# Fitting an antibody to ribosomal protein bS6

How does an antibody grip a surface crowded with charges? On the small ribosomal subunit protein bS6 from Hippea, this largely helical site mixes glutamates, lysines and arginines with a few nonpolar residues. Charged groups are comfortable in water, so a binder that covers them has to offer something in return.

The target sequence: MRYYELLYIVRPTMGEDELKAFIEGVAERIKAEGGEILKNEVWQKRSLAYPIKKFKQGYYILVHYKSEADTPKRIEEFLRLKEDVLRFITTYMLKKDIKVYENKKEEDGKSE

The starting antibody variable domains: VH: EVQLVESGGGLVQPGGSLRLSCAASGFSLKYFSMSWVRQAPGKGLEWVSVIYDDGSTRYADSVKGRFTISRHNSKNTLYLQMNSLRAEDTAVYYCARGYVALWVWGQGTTVTVSS VL: DIVMTQSPSFLSASVGDRVTITCRASQGIRTSSLAWYQQKPGKAPKLLIYAASKLESGVPSRFSGSGSGTEFTLTISSLQPEDFATYYCQQSSYSSPSTFGQGTKLEIK

Structure prediction before any mutation:
């Protein structure tokens, strides 16, 4: 199991309710592929460095999840097929963020 | 808030057809995998079919070739077209959100296949 | 197809008892593919546990799941009156159709 950071960009033309459903749908797919969601949020709406599919802006969505090593590939294959997704990248989570989630786990008093 | 409501069940003769509907509210179903599960009277649960969020489908062997899962995104509704019905298809049919785990369930609609 | 076999099929217990239900798969499955459900008479099933051990939101902490490979367990640490129900395990592998166990009916003694 490793900790991953997924950043993906969604078309700016999505309404608030549609965006909420979209990001929850992606999270549900991550769980289905064996991931544990630690964070799933709209990070910001920003200008793109260059237009993508004629869009100059996008919603940046930040997901932190923990999974087996083959999960990120499956999620990226899924995202590549989504018309509303402009770009995505998965990286290993920063050590400082891992510490936050591991400290929360200890405070909840649950055995691992 | 999040709710699934099945309809379209009823009494049908062997060899007949029915279309079940599942109306979703509180979420847009096009972004989720959606499943059908059935339960014969006094029996356990049987997975029937899934439509994944990418639109691809899978079926239990017992219904393959006879049943078709589909959805209409603008109506926010999931369907199960059931053809060539047999007595063993008699069950309560549930729709559910998900495929690896079934996170949200409807209350079911009853299909009875009898002469 | 992967056959899921639950034991016991019937269980009689008292309020406060510790209860364990076992689910065995006919071949090894991923822990991510294993879920547990509770169903009361006349009601739809309710998800309790996903990914073999992860508690669904709103499910009491007296429920827990464990296991890997072919052997999985659902445990109720201190049985409450509302826990009398039928319990099902489910596997959902990408390589074969999803299947449920036959169920375990938990009755009041």
């Amino acid at each position: 199991m490793r900790y991953y950071e997924l950043l993906y960009i969604v078309r700016p033309t999505m309404g608030e309710d549609e965006l909420k459903a979209f990001i929850e749908g992606v999270a549900e797919r991550i769980k289905a592929e064996g991931g544990e969601i630690l964070k799933n949020e709209v990070w910001q709406k920003r200008s793109l460095a260059y237009p993508i599919k004629k869009f100059k802006q996008g919603y940046y969505i930040l997901v932190h999840y923990k999974s087996e090593a083959d999960t990120p590939k499956r999620i990226e294959e899924f995202l590549r097929l989504k018309e509303d997704v402009l770009r995505f990248i998965t990286t290993y989570m920063l050590k400082k963020d891992i510490k936050v989630y591991e400290n929360k786990k200890e405070e909840d008093g649950k055995s691992e | 808030e999040v709710q699934l409501v099945e309809s379209g069940g009823g009494l049908v003769q062997p060899g007949g057809s029915l279309r079940l509907s599942c109306a979703a509210s509180g979420f847009s179903l096009k972004y989720f995998s959606m499943s059908w599960v059935r339960q014969a009277p006094g029996k356990g649960l049987e997975w029937v079919s899934v439509i994944y969020d990418d639109g691809s489908t899978r079926y239990a062997d017992s219904v393959k070739g006879r049943f078709t899962i589909s959805r209409h995104n603008s109506k926010n509704t999931l369907y199960l077209q059931m053809n060539s019905l047999r007595a063993e298809d008699t069950a309560v049919y549930y729709c559910a959100r998900g495929y690896v785990a079934l996170w949200v369930w409807g209350q079911g609609t009853t299909v009875t296949v009898s002469s | 197809d992967i056959v899921m076999t639950q034991s016991p099929s019937f269980l009689s217990a008292s309020v406060g008892d510790r209860v364990t239900i076992t689910c065995r798969a006919s071949q090894g499955i991923r822990t991510s593919s294993l879920a547990w459900y509770q169903q009361k008479p006349g009601k739809a099933p309710k998800l309790l546990i996903y990914a073999a051990s992860k508690l669904e939101s709103g499910v009491p902490s007296r429920f827990s799941g464990s296991g890997s490979g072919t052997e999985f367990t659902l445990t109720i640490s201190s049985l409450q009156p509302e826990d009398f129900a039928t319990y099902y395990c489910q596997q959902s592998s990408y390589s074969s159709p999803s299947t449920f166990g036959q169920g375990t009916k938990l009755e009041i003694k």

Nothing here has been assayed, and every structure and effect on binding is a model's prediction. Residues are numbered sequentially along each chain, not by an antibody scheme.

At the start, the first heavy-chain binding loop lies along the target helix from E18 to E28. The third heavy-chain loop meets target E28, K31 and A32, and the light chain reaches target K31, E36 and D70. Each variant is compared with its parent, the best design up to that point.

Variant 1. Heavy-chain R97T is computed to bind much more weakly. In the parent, this third-loop arginine lies against target E28 and forms a salt bridge with it. Threonine is short and uncharged, so losing that pairing is the likely cause, although the variant has no reliable bound structure to inspect. R97 stays.

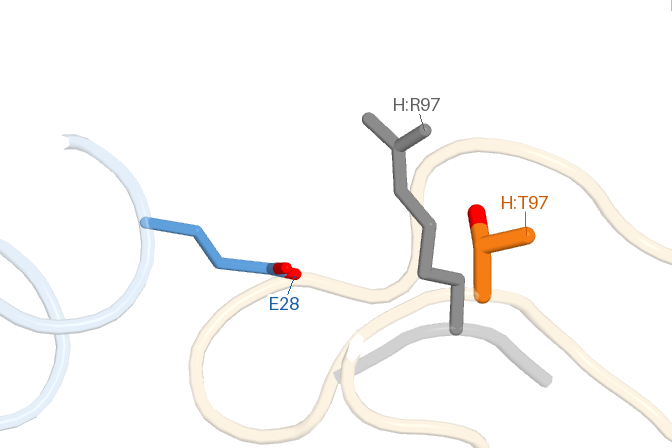
Heavy-chain R97T beside target E28, with the old side chain gray, the new one orange and the target blue. Each close-up shows one of several predicted models, with close polar atoms joined by dashes; the text goes by what most predictions agree on, which may be fewer bonds.

Variant 2. Heavy-chain G98K seems to hurt predicted binding badly. The glycine, next to heavy-chain R97, only grazes target E28. Lysine might look like a good partner for that acid, but the complex no longer settles into a credible arrangement. Perhaps there is no room for a long side chain, or the loop needs glycine's backbone freedom. G98 is retained.

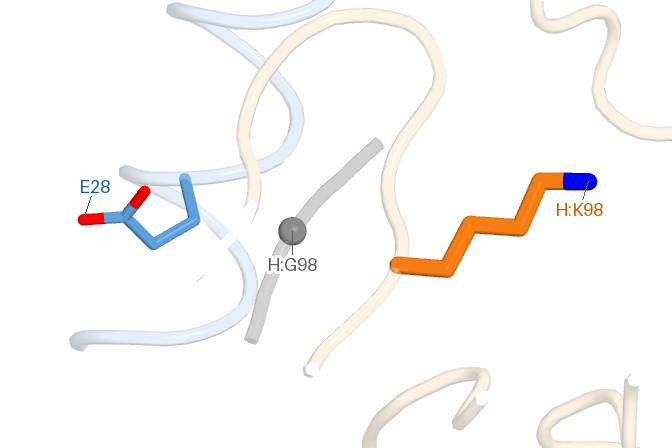
Heavy-chain G98K near target E28.

Variant 3. As far as modelled binding goes, heavy-chain Y31F is beneficial. This first-loop tyrosine rests against target E18, A21 and F22 and hydrogen-bonds to E18. Phenylalanine gives up the hydrogen bond but keeps all three neighbours. The ring appears to do the useful work, while the hydroxyl may cost more to pull out of water than its bond repays. This becomes the parent.

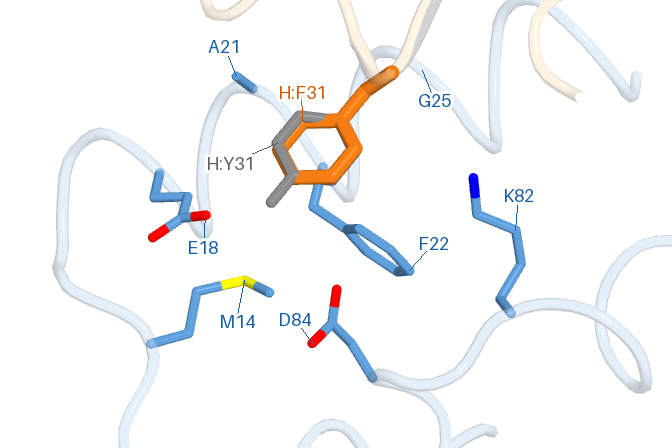
Heavy-chain Y31F among target residues including E18, A21 and F22.

Variant 4. For heavy-chain F31L/D53T, the computed result is far weaker binding. The pair removes the ring lying against target E18, A21 and F22, along with a second-loop aspartate that pairs with target R29 and touches target F78. The new contacts cannot be placed with confidence, and either loss could be responsible. Neither substitution is kept.

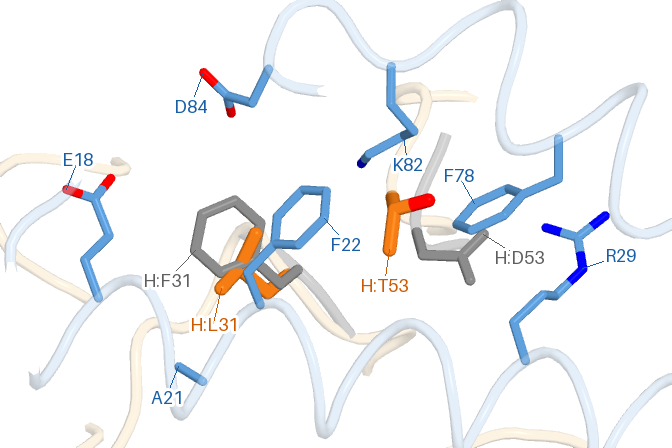
Heavy-chain F31L/D53T laid onto the parent's pose, near target E18, A21, F22, R29 and F78.

Variant 5. Light-chain S32P/Y94W seems to help binding in the model. Both original residues only skim the target. Proline in the first light-chain loop now sits against target E33 and G34, while tryptophan in the third covers target R29, A32 and E33 and hydrogen-bonds to E33. Elsewhere, heavy-chain D53 switches its salt bridge from target R29 to K82. Fuller packing plausibly explains the gain, but the credit cannot be divided. Both substitutions join the parent.

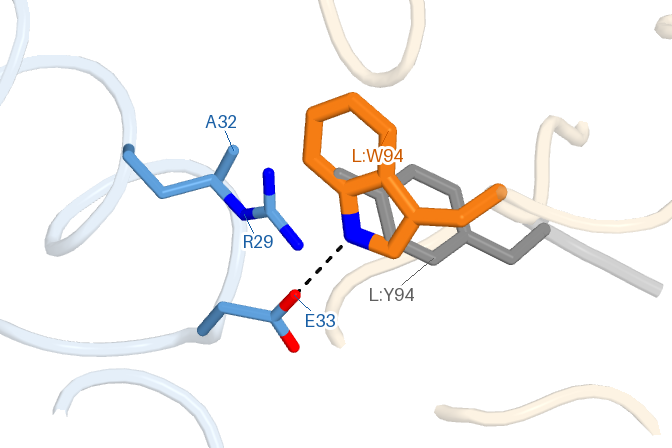
Light-chain Y94W with target R29, A32 and E33.

Variant 6. For predicted binding, heavy-chain V100I is about neutral. Valine in the third loop touches target A32, and isoleucine does the same. Both branch close to the backbone, and the extra carbon finds no new partner. The parent keeps valine.

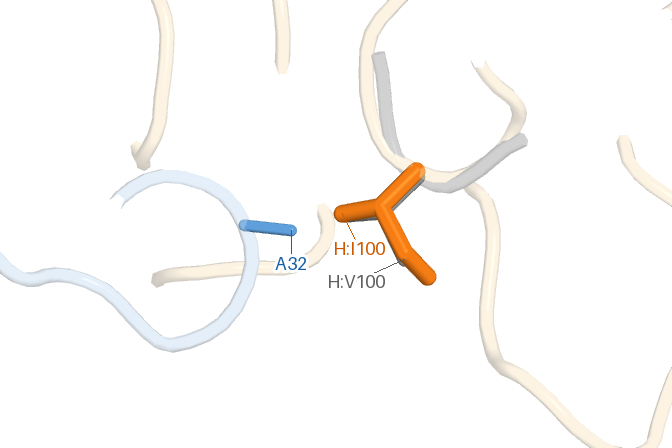
Heavy-chain V100I next to target A32.

Variant 7. Light-chain R30E is computed to weaken binding sharply. In the parent, this first-loop arginine forms a salt bridge with target E33 while lying against the like-charged target R74. Glutamate could in principle pair with R74, but it would also face target E33 and nearby D70. Those acids probably matter more, though no dependable bound arrangement emerges to confirm it. R30 stays.

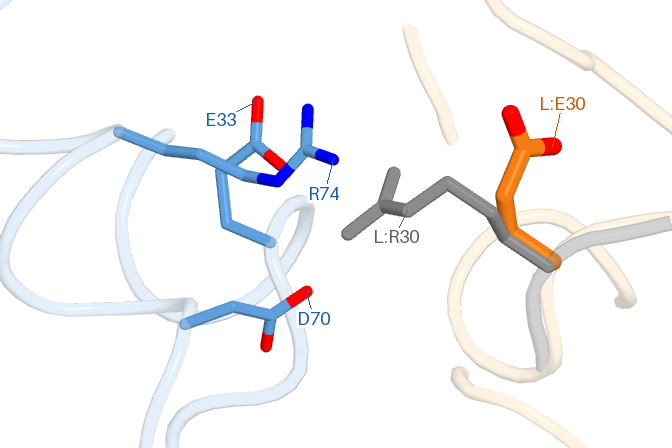
Light-chain R30E laid onto the parent's pose, with target E33, D70 and R74.

Variant 8. Heavy-chain D53Y seems to do serious harm to modelled binding. Tyrosine cannot reproduce the aspartate's salt bridge with target K82, and it needs much more space. With the variant's placement uncertain, lost charge and crowding both remain possible explanations. D53 is retained.

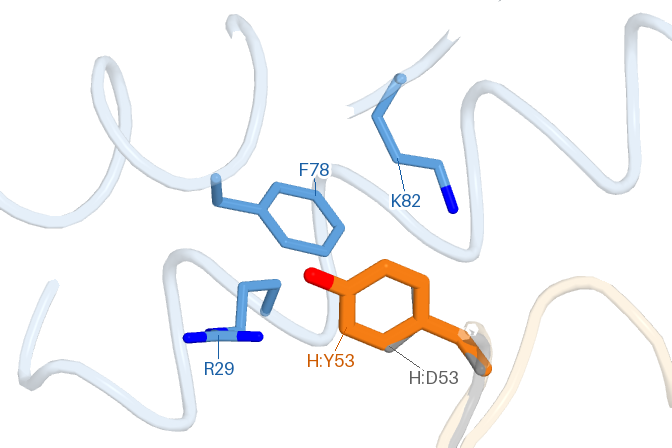
Heavy-chain D53Y laid onto the parent's pose, with target R29, F78 and K82.

Variant 9. As far as predicted binding goes, heavy-chain F32L is strongly detrimental. The first-loop phenylalanine spans target E24, G25 and E28, whereas leucine reaches only E28. A glycine leaves an open patch on a helix, which a broad ring may cover especially well. Heavy-chain W103 also loses contact with target E28, light-chain Y50 loses target K31, and heavy-chain D53 moves from target K82 to R29 and F78. The parent stands.

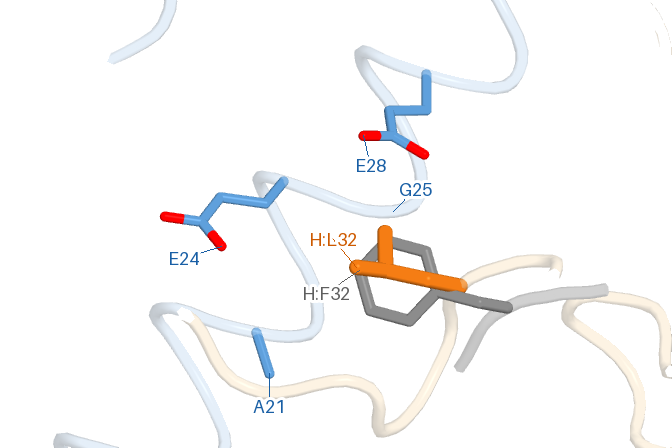
Heavy-chain F32L against target A21, E24, G25 and E28.

Variant 10. Much weaker binding is computed for heavy-chain V100L. Like valine, leucine touches target A32, but the surroundings change: heavy-chain W103 gains contact with that alanine, while light-chain W94 loses its packing against target A32 and E33. Since isoleucine is tolerated and is the same size, the likely issue is shape, with leucine branching farther from the backbone. Valine stays.

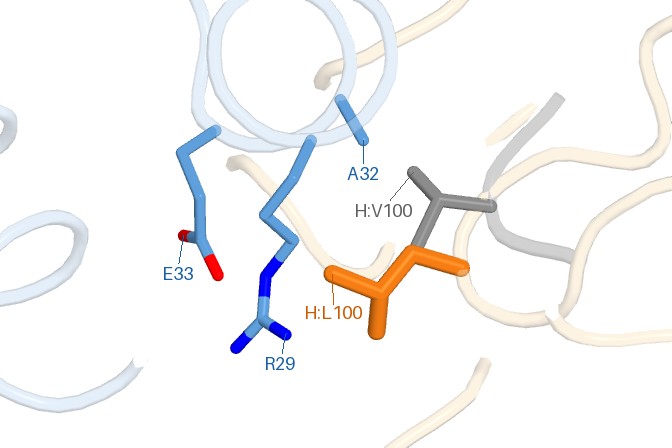
Heavy-chain V100L with target R29, A32 and E33.

Variant 11. Heavy-chain F31Y/F32Y seems to hurt predicted binding greatly. Both rings keep their neighbours on the helix, and Y31 regains its hydrogen bond to target E18. Light-chain W94 loses target A32, and heavy-chain D53 trades its salt bridge with target K82 for one with R29, adding contact with target F78 and a backbone hydrogen bond to K82. These changes do not clearly explain so large a drop. Burying two hydroxyls may be costly, as variant 3 suggests for the first, but F32Y is not tested alone. Both are discarded.

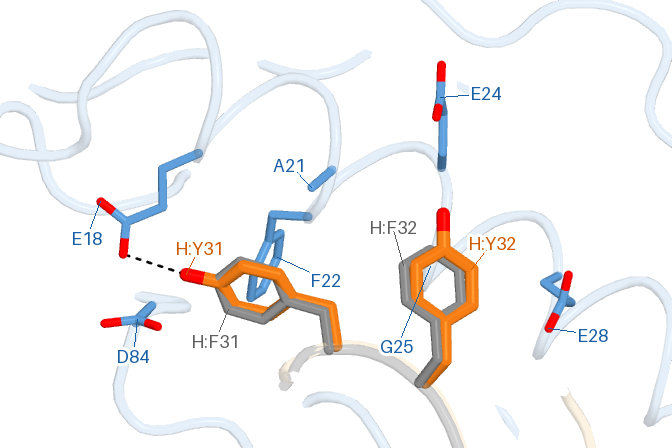
Heavy-chain F31Y/F32Y along target E18, A21, F22, E24, G25 and E28.

Variant 12. For modelled binding, heavy-chain K30Y/F31N is highly detrimental. The lysine's salt bridge with target E18 disappears, and tyrosine merely brushes target K82. Asparagine keeps only target F22 of the ring's partners. Light-chain R30 also loses its pairing with target E33 and packing against R74, and heavy-chain D53 again shifts from target K82 to R29 and F78. The first heavy-chain loop gives up both charge and coverage, so neither substitution can be singled out. The parent is unchanged.

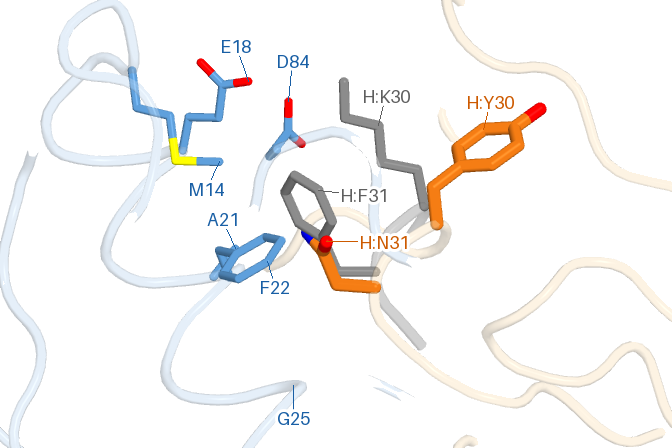
Heavy-chain K30Y/F31N near target residues including E18, A21 and F22.

Variant 13. Heavy-chain R97Y is computed to bind far less tightly. In this parent, the arginine bridges to both target E24 and E28, and tyrosine yields no trustworthy complex. Small and large neutral replacements both fare poorly, which points to a need for positive charge. R97 remains.

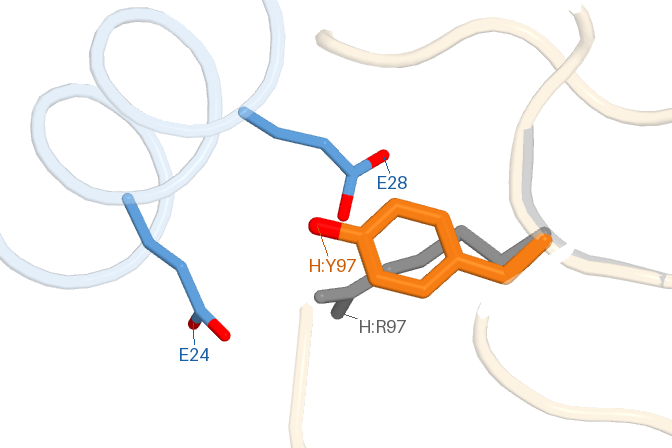
Heavy-chain R97Y laid onto the parent's pose, with target E24 and E28.

Variant 14. Heavy-chain A101G seems to help predicted binding. Neither residue makes steady contact with the target from this third-loop position. Heavy-chain W103 gains contact with target A32, while light-chain W94 loses packing against target E33 but keeps its hydrogen bond. The contacts alone do not explain the gain, though glycine may let the loop settle more comfortably. The substitution is carried forward.

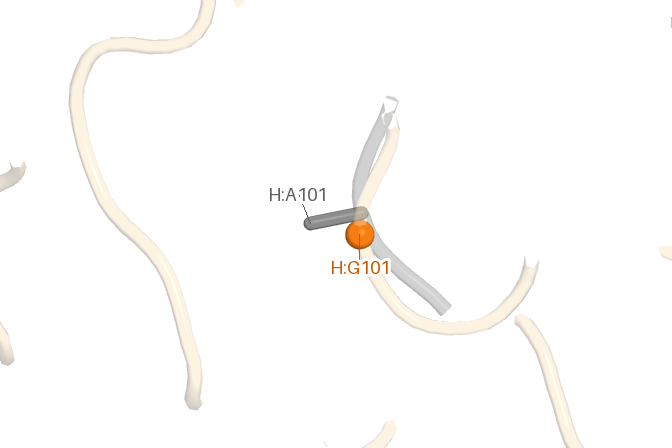
Heavy-chain A101G, with no target residue close enough to be drawn.

Variant 15. As far as computed binding goes, light-chain K54S is detrimental. In the parent, this second-loop lysine lies along target G34, G35 and E36, while serine makes no lasting contact. The loss probably reflects shorter reach, and perhaps the removal of a positive charge near target E36. K54 stays.

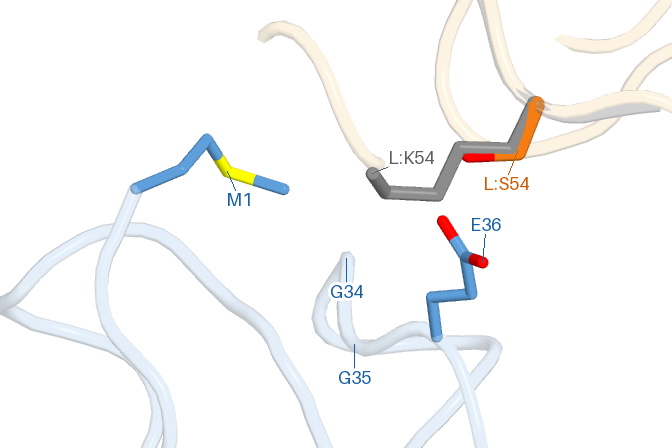
Light-chain K54S with target M1, G34, G35 and E36.

The best design is variant 14, which combines heavy-chain Y31F/A101G with light-chain S32P/Y94W. It is predicted to bind far better than the starting antibody, and its interface is modelled with confidence.

The final sequence: VH: EVQLVESGGGLVQPGGSLRLSCAASGFSLKFFSMSWVRQAPGKGLEWVSVIYDDGSTRYADSVKGRFTISRHNSKNTLYLQMNSLRAEDTAVYYCARGYVGLWVWGQGTTVTVSS VL: DIVMTQSPSFLSASVGDRVTITCRASQGIRTPSLAWYQQKPGKAPKLLIYAASKLESGVPSRFSGSGSGTEFTLTISSLQPEDFATYYCQQSSWSSPSTFGQGTKLEIK

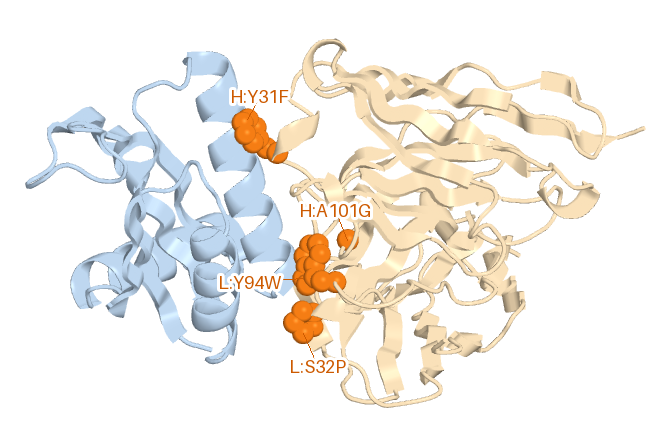
The final complex, with the target pale blue, the antibody pale orange and the side chains that differ from the start as orange spheres.

For this target, the predictions favor aromatic packing supported by matched charges. Phenylalanines at heavy-chain 31 and 32 cover the target helix from E18 to E28. Around target K31 to G34, the preferred design uses heavy-chain W103, valine or isoleucine at heavy-chain 100, light-chain Y50, and the light-chain P32 and W94 pair. Glycine is favored over alanine at heavy-chain 101, despite making no steady contact.

The target's acids call for long, positive side chains: heavy-chain K30 for target E18, heavy-chain R97 for E24 and E28, light-chain R30 for E33 and D70, and light-chain K54 beside E36. In return, heavy-chain D53 and light-chain E56 supply acids for target K82 and K31, respectively.

The predictions argue against removing or reversing the charges tested, shrinking the two phenylalanines or adding hydroxyls to both, and placing lysine at heavy-chain 98 or leucine at heavy-chain 100. On this surface, an extra hydrogen bond or a nearby opposite charge does not guarantee better predicted binding, because the side chain also has to fit.